A site that mixes exposed hydrocarbon with charged and hydrogen-bonding groups poses a problem of balance: a binder must cover the greasy parts without stranding polar groups away from water. The largely helical surface considered here belongs to a pentatricopeptide repeat-containing protein from Coptis chinensis.

Target sequence: MVFYRAYPDSKTYSNLLKFMLNLRKVREVSVIFNEMVKNEFIPTHENCSAALTLYVDIGDPDMAIKVWKCMLENEMMPGWEIAGNKLMVRFRDLNRLPEARKYAEDMIERGIKLHSKTLSKLKQSLT

Starting design, a 64-residue minibinder with two helices: SMTLEELEAERDKTSSQINKMYDAVGGDKSKLTKAETAKLNRLKEKLAKLFPQVAAERRRQEAQ

Structure prediction before any mutation:
Amino acid sequence: MVFYRAYPDSKTYSNLLKFMLNLRKVREVSVIFNEMVKNEFIPTHENCSAALTLYVDIGDPDMAIKVWKCMLENEMMPGWEIAGNKLMVRFRDLNRLPEARKYAEDMIERGIKLHSKTLSKLKQSLT
Amino acid sequence: SMTLEELEAERDKTSSQINKMYDAVGGDKSKLTKAETAKLNRLKEKLAKLFPQVAAERRRQEAQ
Repeated sequence: MVFYRAYPDSKTYSNLLKFMLNLRKVREVSVIFNEMVKNEFIPTHENCSAALTLYVDIGDPDMAIKVWKCMLENEMMPGWEIAGNKLMVRFRDLNRLPEARKYAEDMIERGIKLHSKTLSKLKQSLT
Repeated sequence: SMTLEELEAERDKTSSQINKMYDAVGGDKSKLTKAETAKLNRLKEKLAKLFPQVAAERRRQEAQ
């Protein structure tokens, strides 16, 4: 017997997001992530960290920032420190230095550690 | 060419089918046979494709 549910629940979204992340299906990951945000379903820390890594790897900094802000707003601090430093290095590598500086300042204001390698790489771009 | 209502119904039906398979094994995916695991994965892929289809149809209707 099949019963119709009005909406997929948070667990369904989280399991699906994890599945698509493991397959690196970027378009589907983005759609599911945005739908979770719209429905106020908070992605898991594991899924956020994996999504951020995926977007940094493929060079989609705009979606990476969206994931980072979601992690920040939901106090995913350990993942936020690692993710933020990776994102800053990616912005430097893409020659998007004003954005890298802006988000580094945001991290400092919020007391989030910038790693020494990240700081060194950002300072090099000023020469 | 499904309507928005048909796409949403298919999305919700597919989600329910996935939940039923998980419930049958108490969330322990290792208890699924190889055939059941393949079906579960096909349902997950179907569900993931339905989300962008629903979003696209909603945008199309809003443009009218």

All structures and binding outcomes below were computed, and none was measured. Each candidate was made from the running best, initially the starting design, and substitutions always refer to the binder.

## Candidate 1

Asp12→Lys + Ser15→Thr + Asn41→Met altered both helices of the starting design, which had no reliable placement on the target and so no assignable contacts. The candidate was expected to be a weaker binder and was dropped. Its own placement was also uncertain, leaving the loss unexplained.

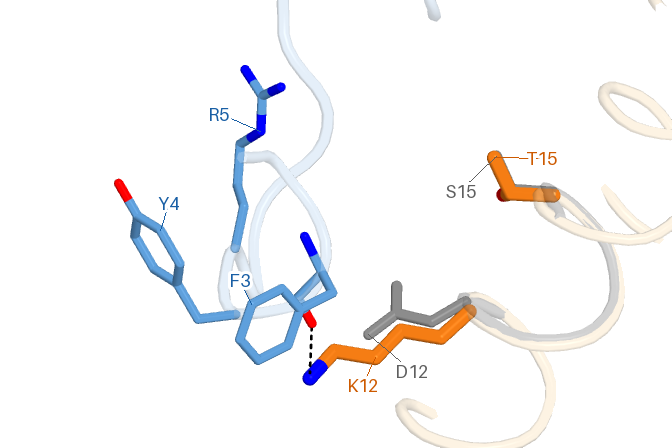
Asp12→Lys + Ser15→Thr near target Phe3, Tyr4 and Arg5, with the old binder overlaid on the new pose (old side chains gray, new ones orange, target residues blue). Dashes in these pictures mark polar contacts in a single prediction; the text counts only contacts that most of the models share.

## Candidate 2

Ala9→Tyr + Asn41→Leu added hydrophobic surface at two positions with no known partners. The pair was predicted to diminish binding and was discarded. No dependable contacts emerged to show why.

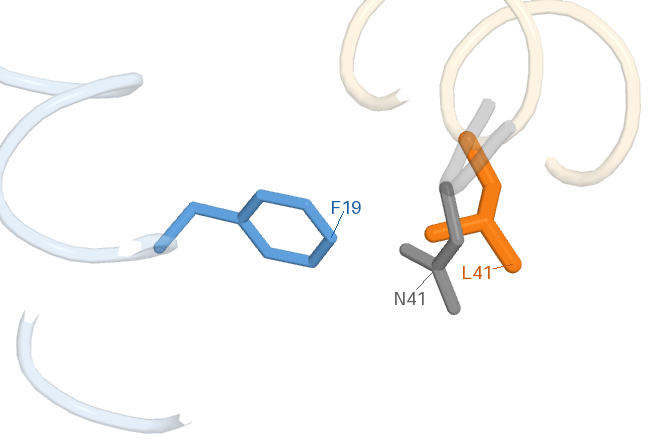
Asn41→Leu beside target Phe19.

## Candidate 3

Asp23→Glu + Glu45→Ala lengthened one acidic side chain and removed another, neither with established contacts. A weaker binder was expected, again without an interpretable pose, and the starting design stayed.

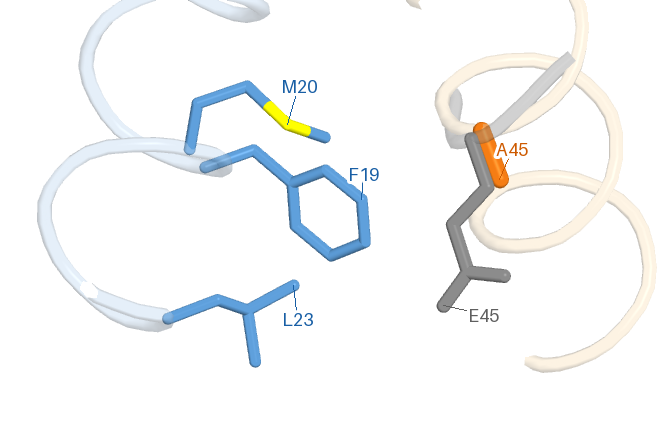
Glu45→Ala near target Phe19, Met20 and Leu23.

## Candidate 4

Ser15→Arg + Ala63→Arg put positive charges in place of small residues whose partners were unknown. This was predicted to diminish binding and was set aside. The placement was too uncertain to blame charge.

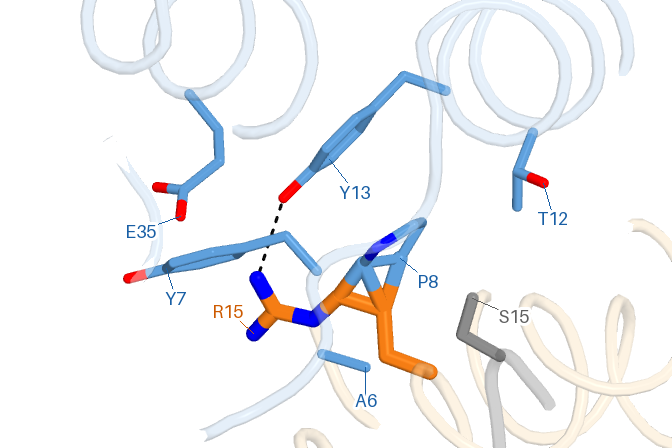
Ser15→Arg with target Tyr7, Pro8, Thr12 and Glu35.

## Candidate 5

Ser15→Trp + Ala48→Asn enlarged one residue in each helix, both without defined contacts. Expected to be a weaker binder, the candidate was dropped, with no trustworthy structure to suggest a cause.

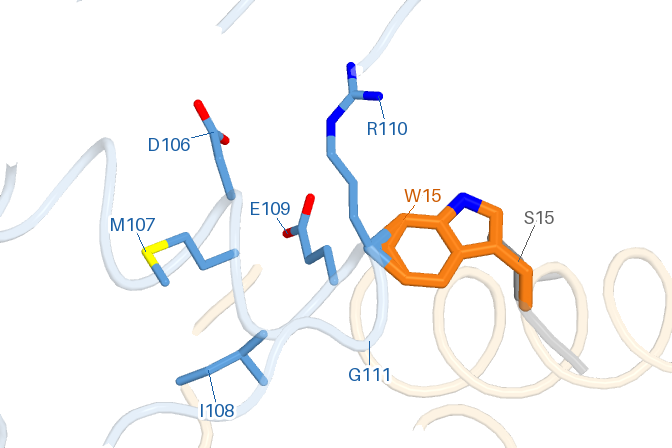
Ser15→Trp near target Asp106 through Gly111, with the old binder overlaid on the new pose.

## Candidate 6

Tyr22→Gln + Lys44→Ala + Phe51→Ile replaced two aromatic residues and a charged one, none with known partners. The combination was predicted to boost binding and became the running best.

A defined pose appeared: Ala44 lay against target Leu16, Ile51 met target Tyr13 and Glu35, and Gln22 grazed target Asn15. Removing a charge beside leucine and trimming bulky rings may have let the helices settle, although no single substitution could be credited.

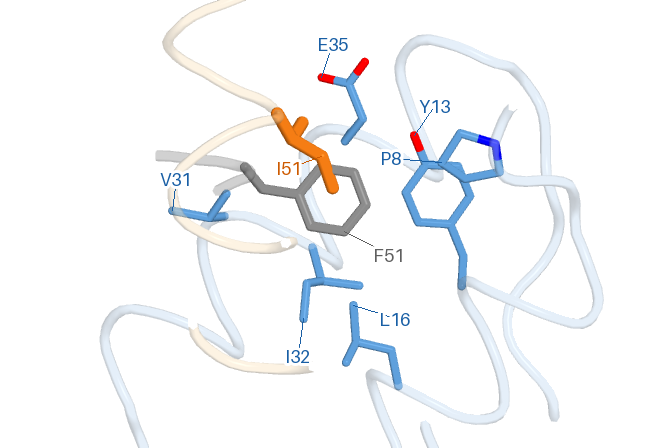
Phe51→Ile among target Tyr13, Leu16, Ile32 and Glu35.

## Candidate 7

Ser15→Gln + Pro52→Val changed residues resting on target Pro8 and Val31, respectively. The result was expected to be a weaker binder and was not kept. Its pose became uncertain, perhaps because glutamine needed more room than serine or because β-branched valine suits helices poorly.

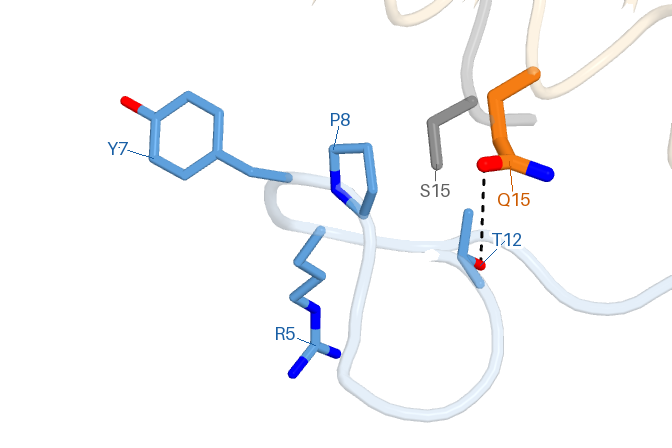
Ser15→Gln near target Arg5, Tyr7, Pro8 and Thr12.

## Candidate 8

Arg11→Ile + Leu32→Ile replaced an arginine lying against target Pro8 and a loop leucine with no persistent target contact. The pair was predicted to diminish binding greatly and was rejected. No reliable pose remained. Isoleucine may have lacked arginine's reach, though an effect on the binder's loop was also possible.

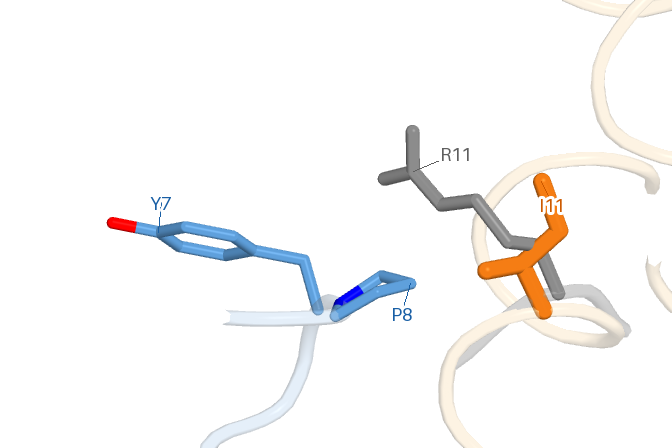
Arg11→Ile beside target Tyr7 and Pro8, with the candidate overlaid on the earlier design's pose.

## Candidate 9

Ser15→Glu + Leu40→Asp introduced acids where the binder met target Pro8 and Phe19, respectively. A far weaker binder was expected, so the running best stood. The defined pose was lost, plausibly because carboxylates give up water at great cost against nonpolar rings.

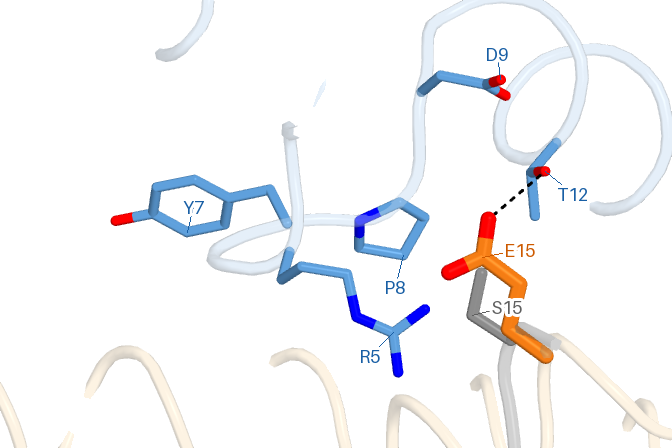
Ser15→Glu near target Pro8, Asp9 and Thr12.

## Candidate 10

Ser15→Ala + Pro52→Met revisited the residues touching target Pro8 and Val31. Together they were predicted to boost binding greatly, and both were carried forward.

Ala15 kept the contact with target Pro8, while Met52 extended across target Arg27, Glu28 and Val31. Alanine offers a small nonpolar surface, and replacing proline restores a backbone hydrogen-bond donor, so better packing and steadier helices could both have contributed.

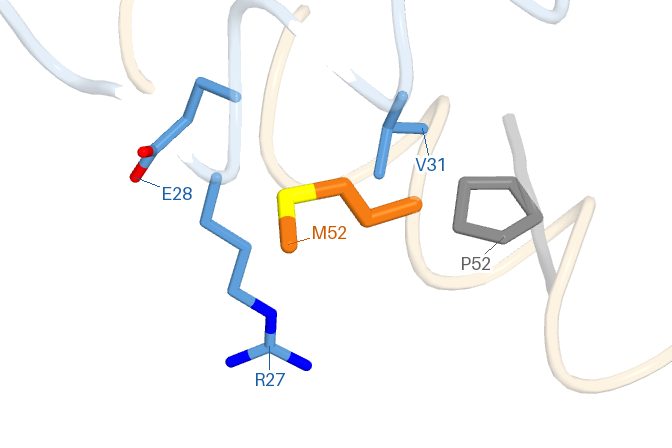
Pro52→Met beside target Arg27, Glu28 and Val31.

## Candidate 11

Asn41→Tyr + Leu47→Trp placed aromatic rings at positions contacting target Phe19 and Leu16, respectively. The candidate was expected to be a much weaker binder and was discarded. It could no longer be placed reliably, possibly because tryptophan overfilled the space where two leucines had met.

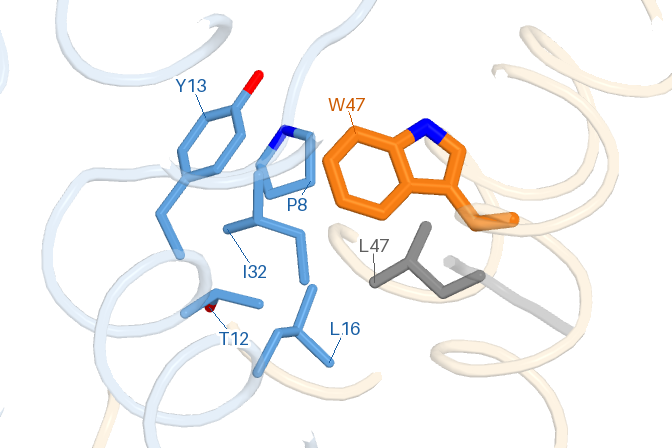
Leu47→Trp among target Thr12, Tyr13, Leu16 and Ile32.

## Candidate 12

Arg11→Tyr + Glu45→Phe exchanged charged residues lying on target Pro8 and Phe19, respectively, for aromatic ones. This was predicted to diminish binding sharply and was not retained. No dependable interface survived. Flexible side chains can pack with their stems while keeping their tips in water, an arrangement that rigid rings may have failed to match.

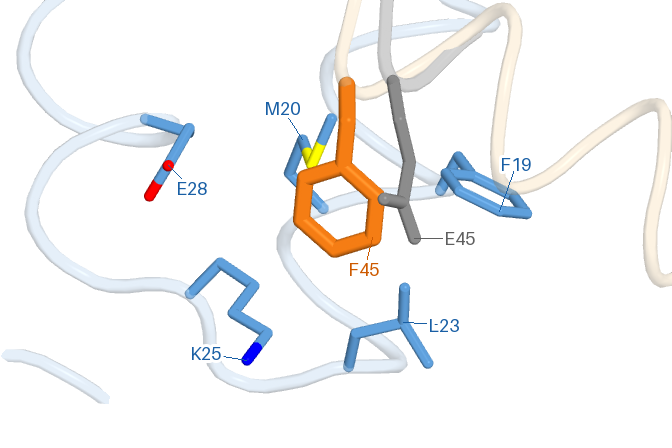
Glu45→Phe near target Phe19, Met20, Leu23 and Lys25.

## Candidate 13

Asn41→Lys + Met52→Ala changed a neighbour of target Phe19 and the methionine spanning target Arg27, Glu28 and Val31. Predicted binding was essentially unchanged, and the running best stayed.

Lys41 reached target Phe19 and Leu23, while Ala52 retained only target Val31. Binder Ala48 gained contact with target Glu28, and binder Glu45 left target Phe19. Either gains offset losses, or methionine's extra reach mattered little.

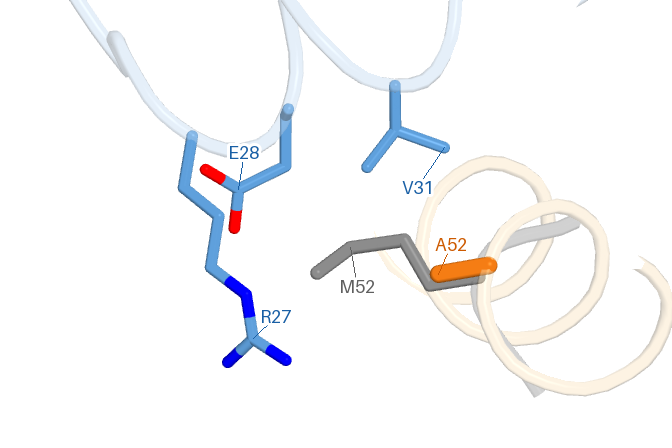
Met52→Ala beside target Arg27, Glu28 and Val31.

## Candidate 14

Leu47→Tyr + Ile51→Arg replaced the leucine on target Leu16 and the isoleucine on target Tyr13 and Glu35. Expected to be a far weaker binder, this candidate was dropped. Its pose was unresolved. Although arginine can pair with glutamate, larger and more polar groups probably fitted this mostly hydrophobic patch poorly.

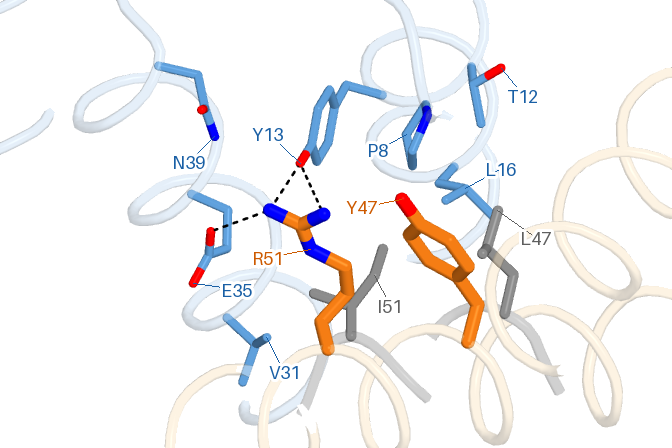
Leu47→Tyr + Ile51→Arg among target Tyr13, Leu16, Val31 and Glu35.

## Candidate 15

Asn19→Met + Ala44→Phe replaced an asparagine hydrogen-bonded to target Thr12 and an alanine that by then rested on target Phe19. The pair was predicted to boost binding and entered the running best.

Met19 lay against target Ala6 and Asp9, and Phe44 covered target Asn15, Leu16 and Phe19. Binder Asp12 gained contact with target Arg5, while target Thr12 acquired packing from binder Ile18 and a hydrogen bond from binder Gln22. Broader coverage, with the lost hydrogen bond replaced, likely explained the gain.

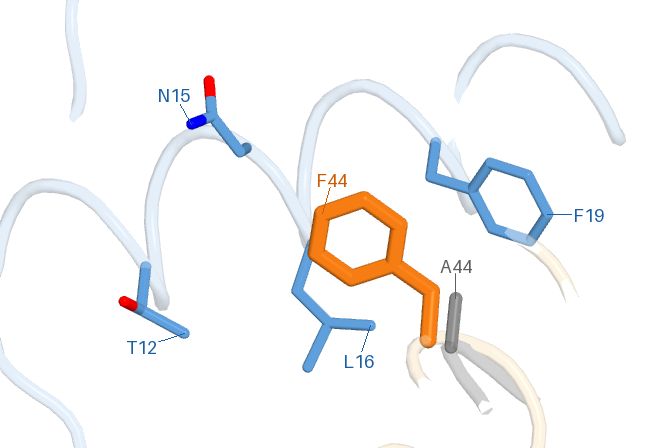
Ala44→Phe with target Thr12, Asn15, Leu16 and Phe19.

## Candidate 16

Phe44→Leu + Ala48→Gly shrank the residue covering target Asn15, Leu16 and Phe19 and the one touching target Met20. A comparable binder was expected, and neither substitution was adopted. Leu44 kept the same partners, while Gly48 only brushed target Leu16 and Met20, suggesting that position 44 did not require an aromatic ring.

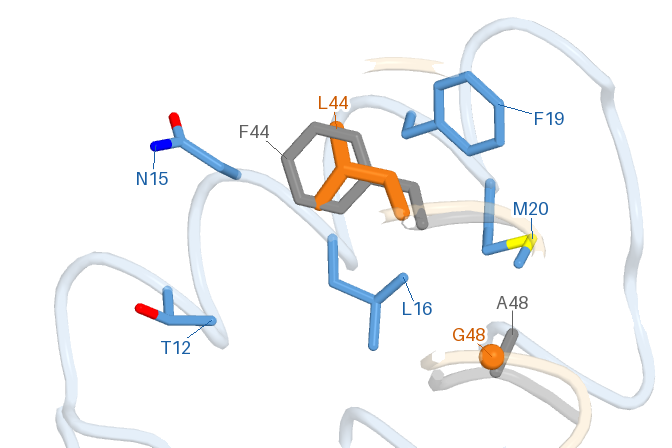
Phe44→Leu + Ala48→Gly near target Asn15, Leu16, Phe19 and Met20.

## Candidate 17

Arg11→Phe + Lys13→Gly + Gln22→Phe all fell in the first helix. Arg11 had rested on target Tyr7 and Pro8, Lys13 had skimmed target Arg5, and Gln22 had hydrogen-bonded to target Thr12 and Asn15. The set was predicted to diminish binding greatly and was rejected. No reliable pose remained. Lost hydrogen bonds, a poorly fitting ring at position 11 or a helix loosened by glycine could each have contributed.

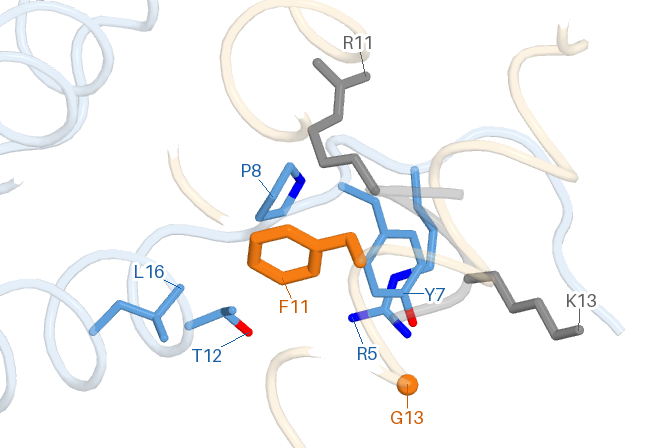
Arg11→Phe + Lys13→Gly near target Arg5, Tyr7 and Pro8.

## The final design and what the predictions favored

Candidate 15 was the overall best, with a confidently modelled interface, and was expected to be a far stronger binder than the starting design. Its net changes were Ser15→Ala + Asn19→Met + Tyr22→Gln + Lys44→Phe + Phe51→Ile + Pro52→Met.

Final sequence: SMTLEELEAERDKTASQIMKMQDAVGGDKSKLTKAETAKLNRLFEKLAKLIMQVAAERRRQEAQ

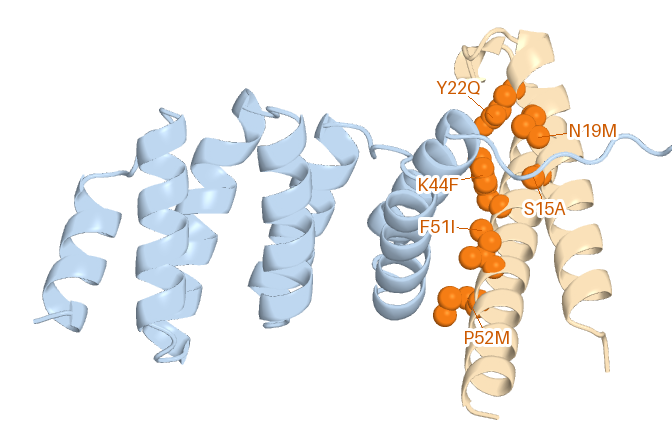
The final complex, with the target pale blue, the binder pale orange and side chains that differ from the start as orange spheres.

The predictions favored a nonpolar face on the binder's second helix: phenylalanine or leucine at 44 over target Leu16 and Phe19, leucine at 47 on target Leu16, a small residue at 48 by target Met20, and isoleucine at 51 on target Tyr13. Helix-friendly methionine or alanine suited position 52, against target Val31. Binder Arg58 formed a salt bridge with target Glu35 but sat near the like charge of target Lys38, and was never varied.

On the first helix, they favored arginine at 11 and alanine at 15 against target Pro8, methionine at 19 along the same target loop, and glutamine at 22 for hydrogen bonds to target Thr12 and Asn15. Binder Ser16 added a hydrogen bond to the backbone of target Ala6.

They disfavored residues larger than serine at 15, replacement of Arg11 or Glu45, an acid at 40, bulky hydrophobic residues at 41, aromatic rings at 22 or 47, and arginine at 51. Because substitutions always came in groups, each of these preferences remained an inference.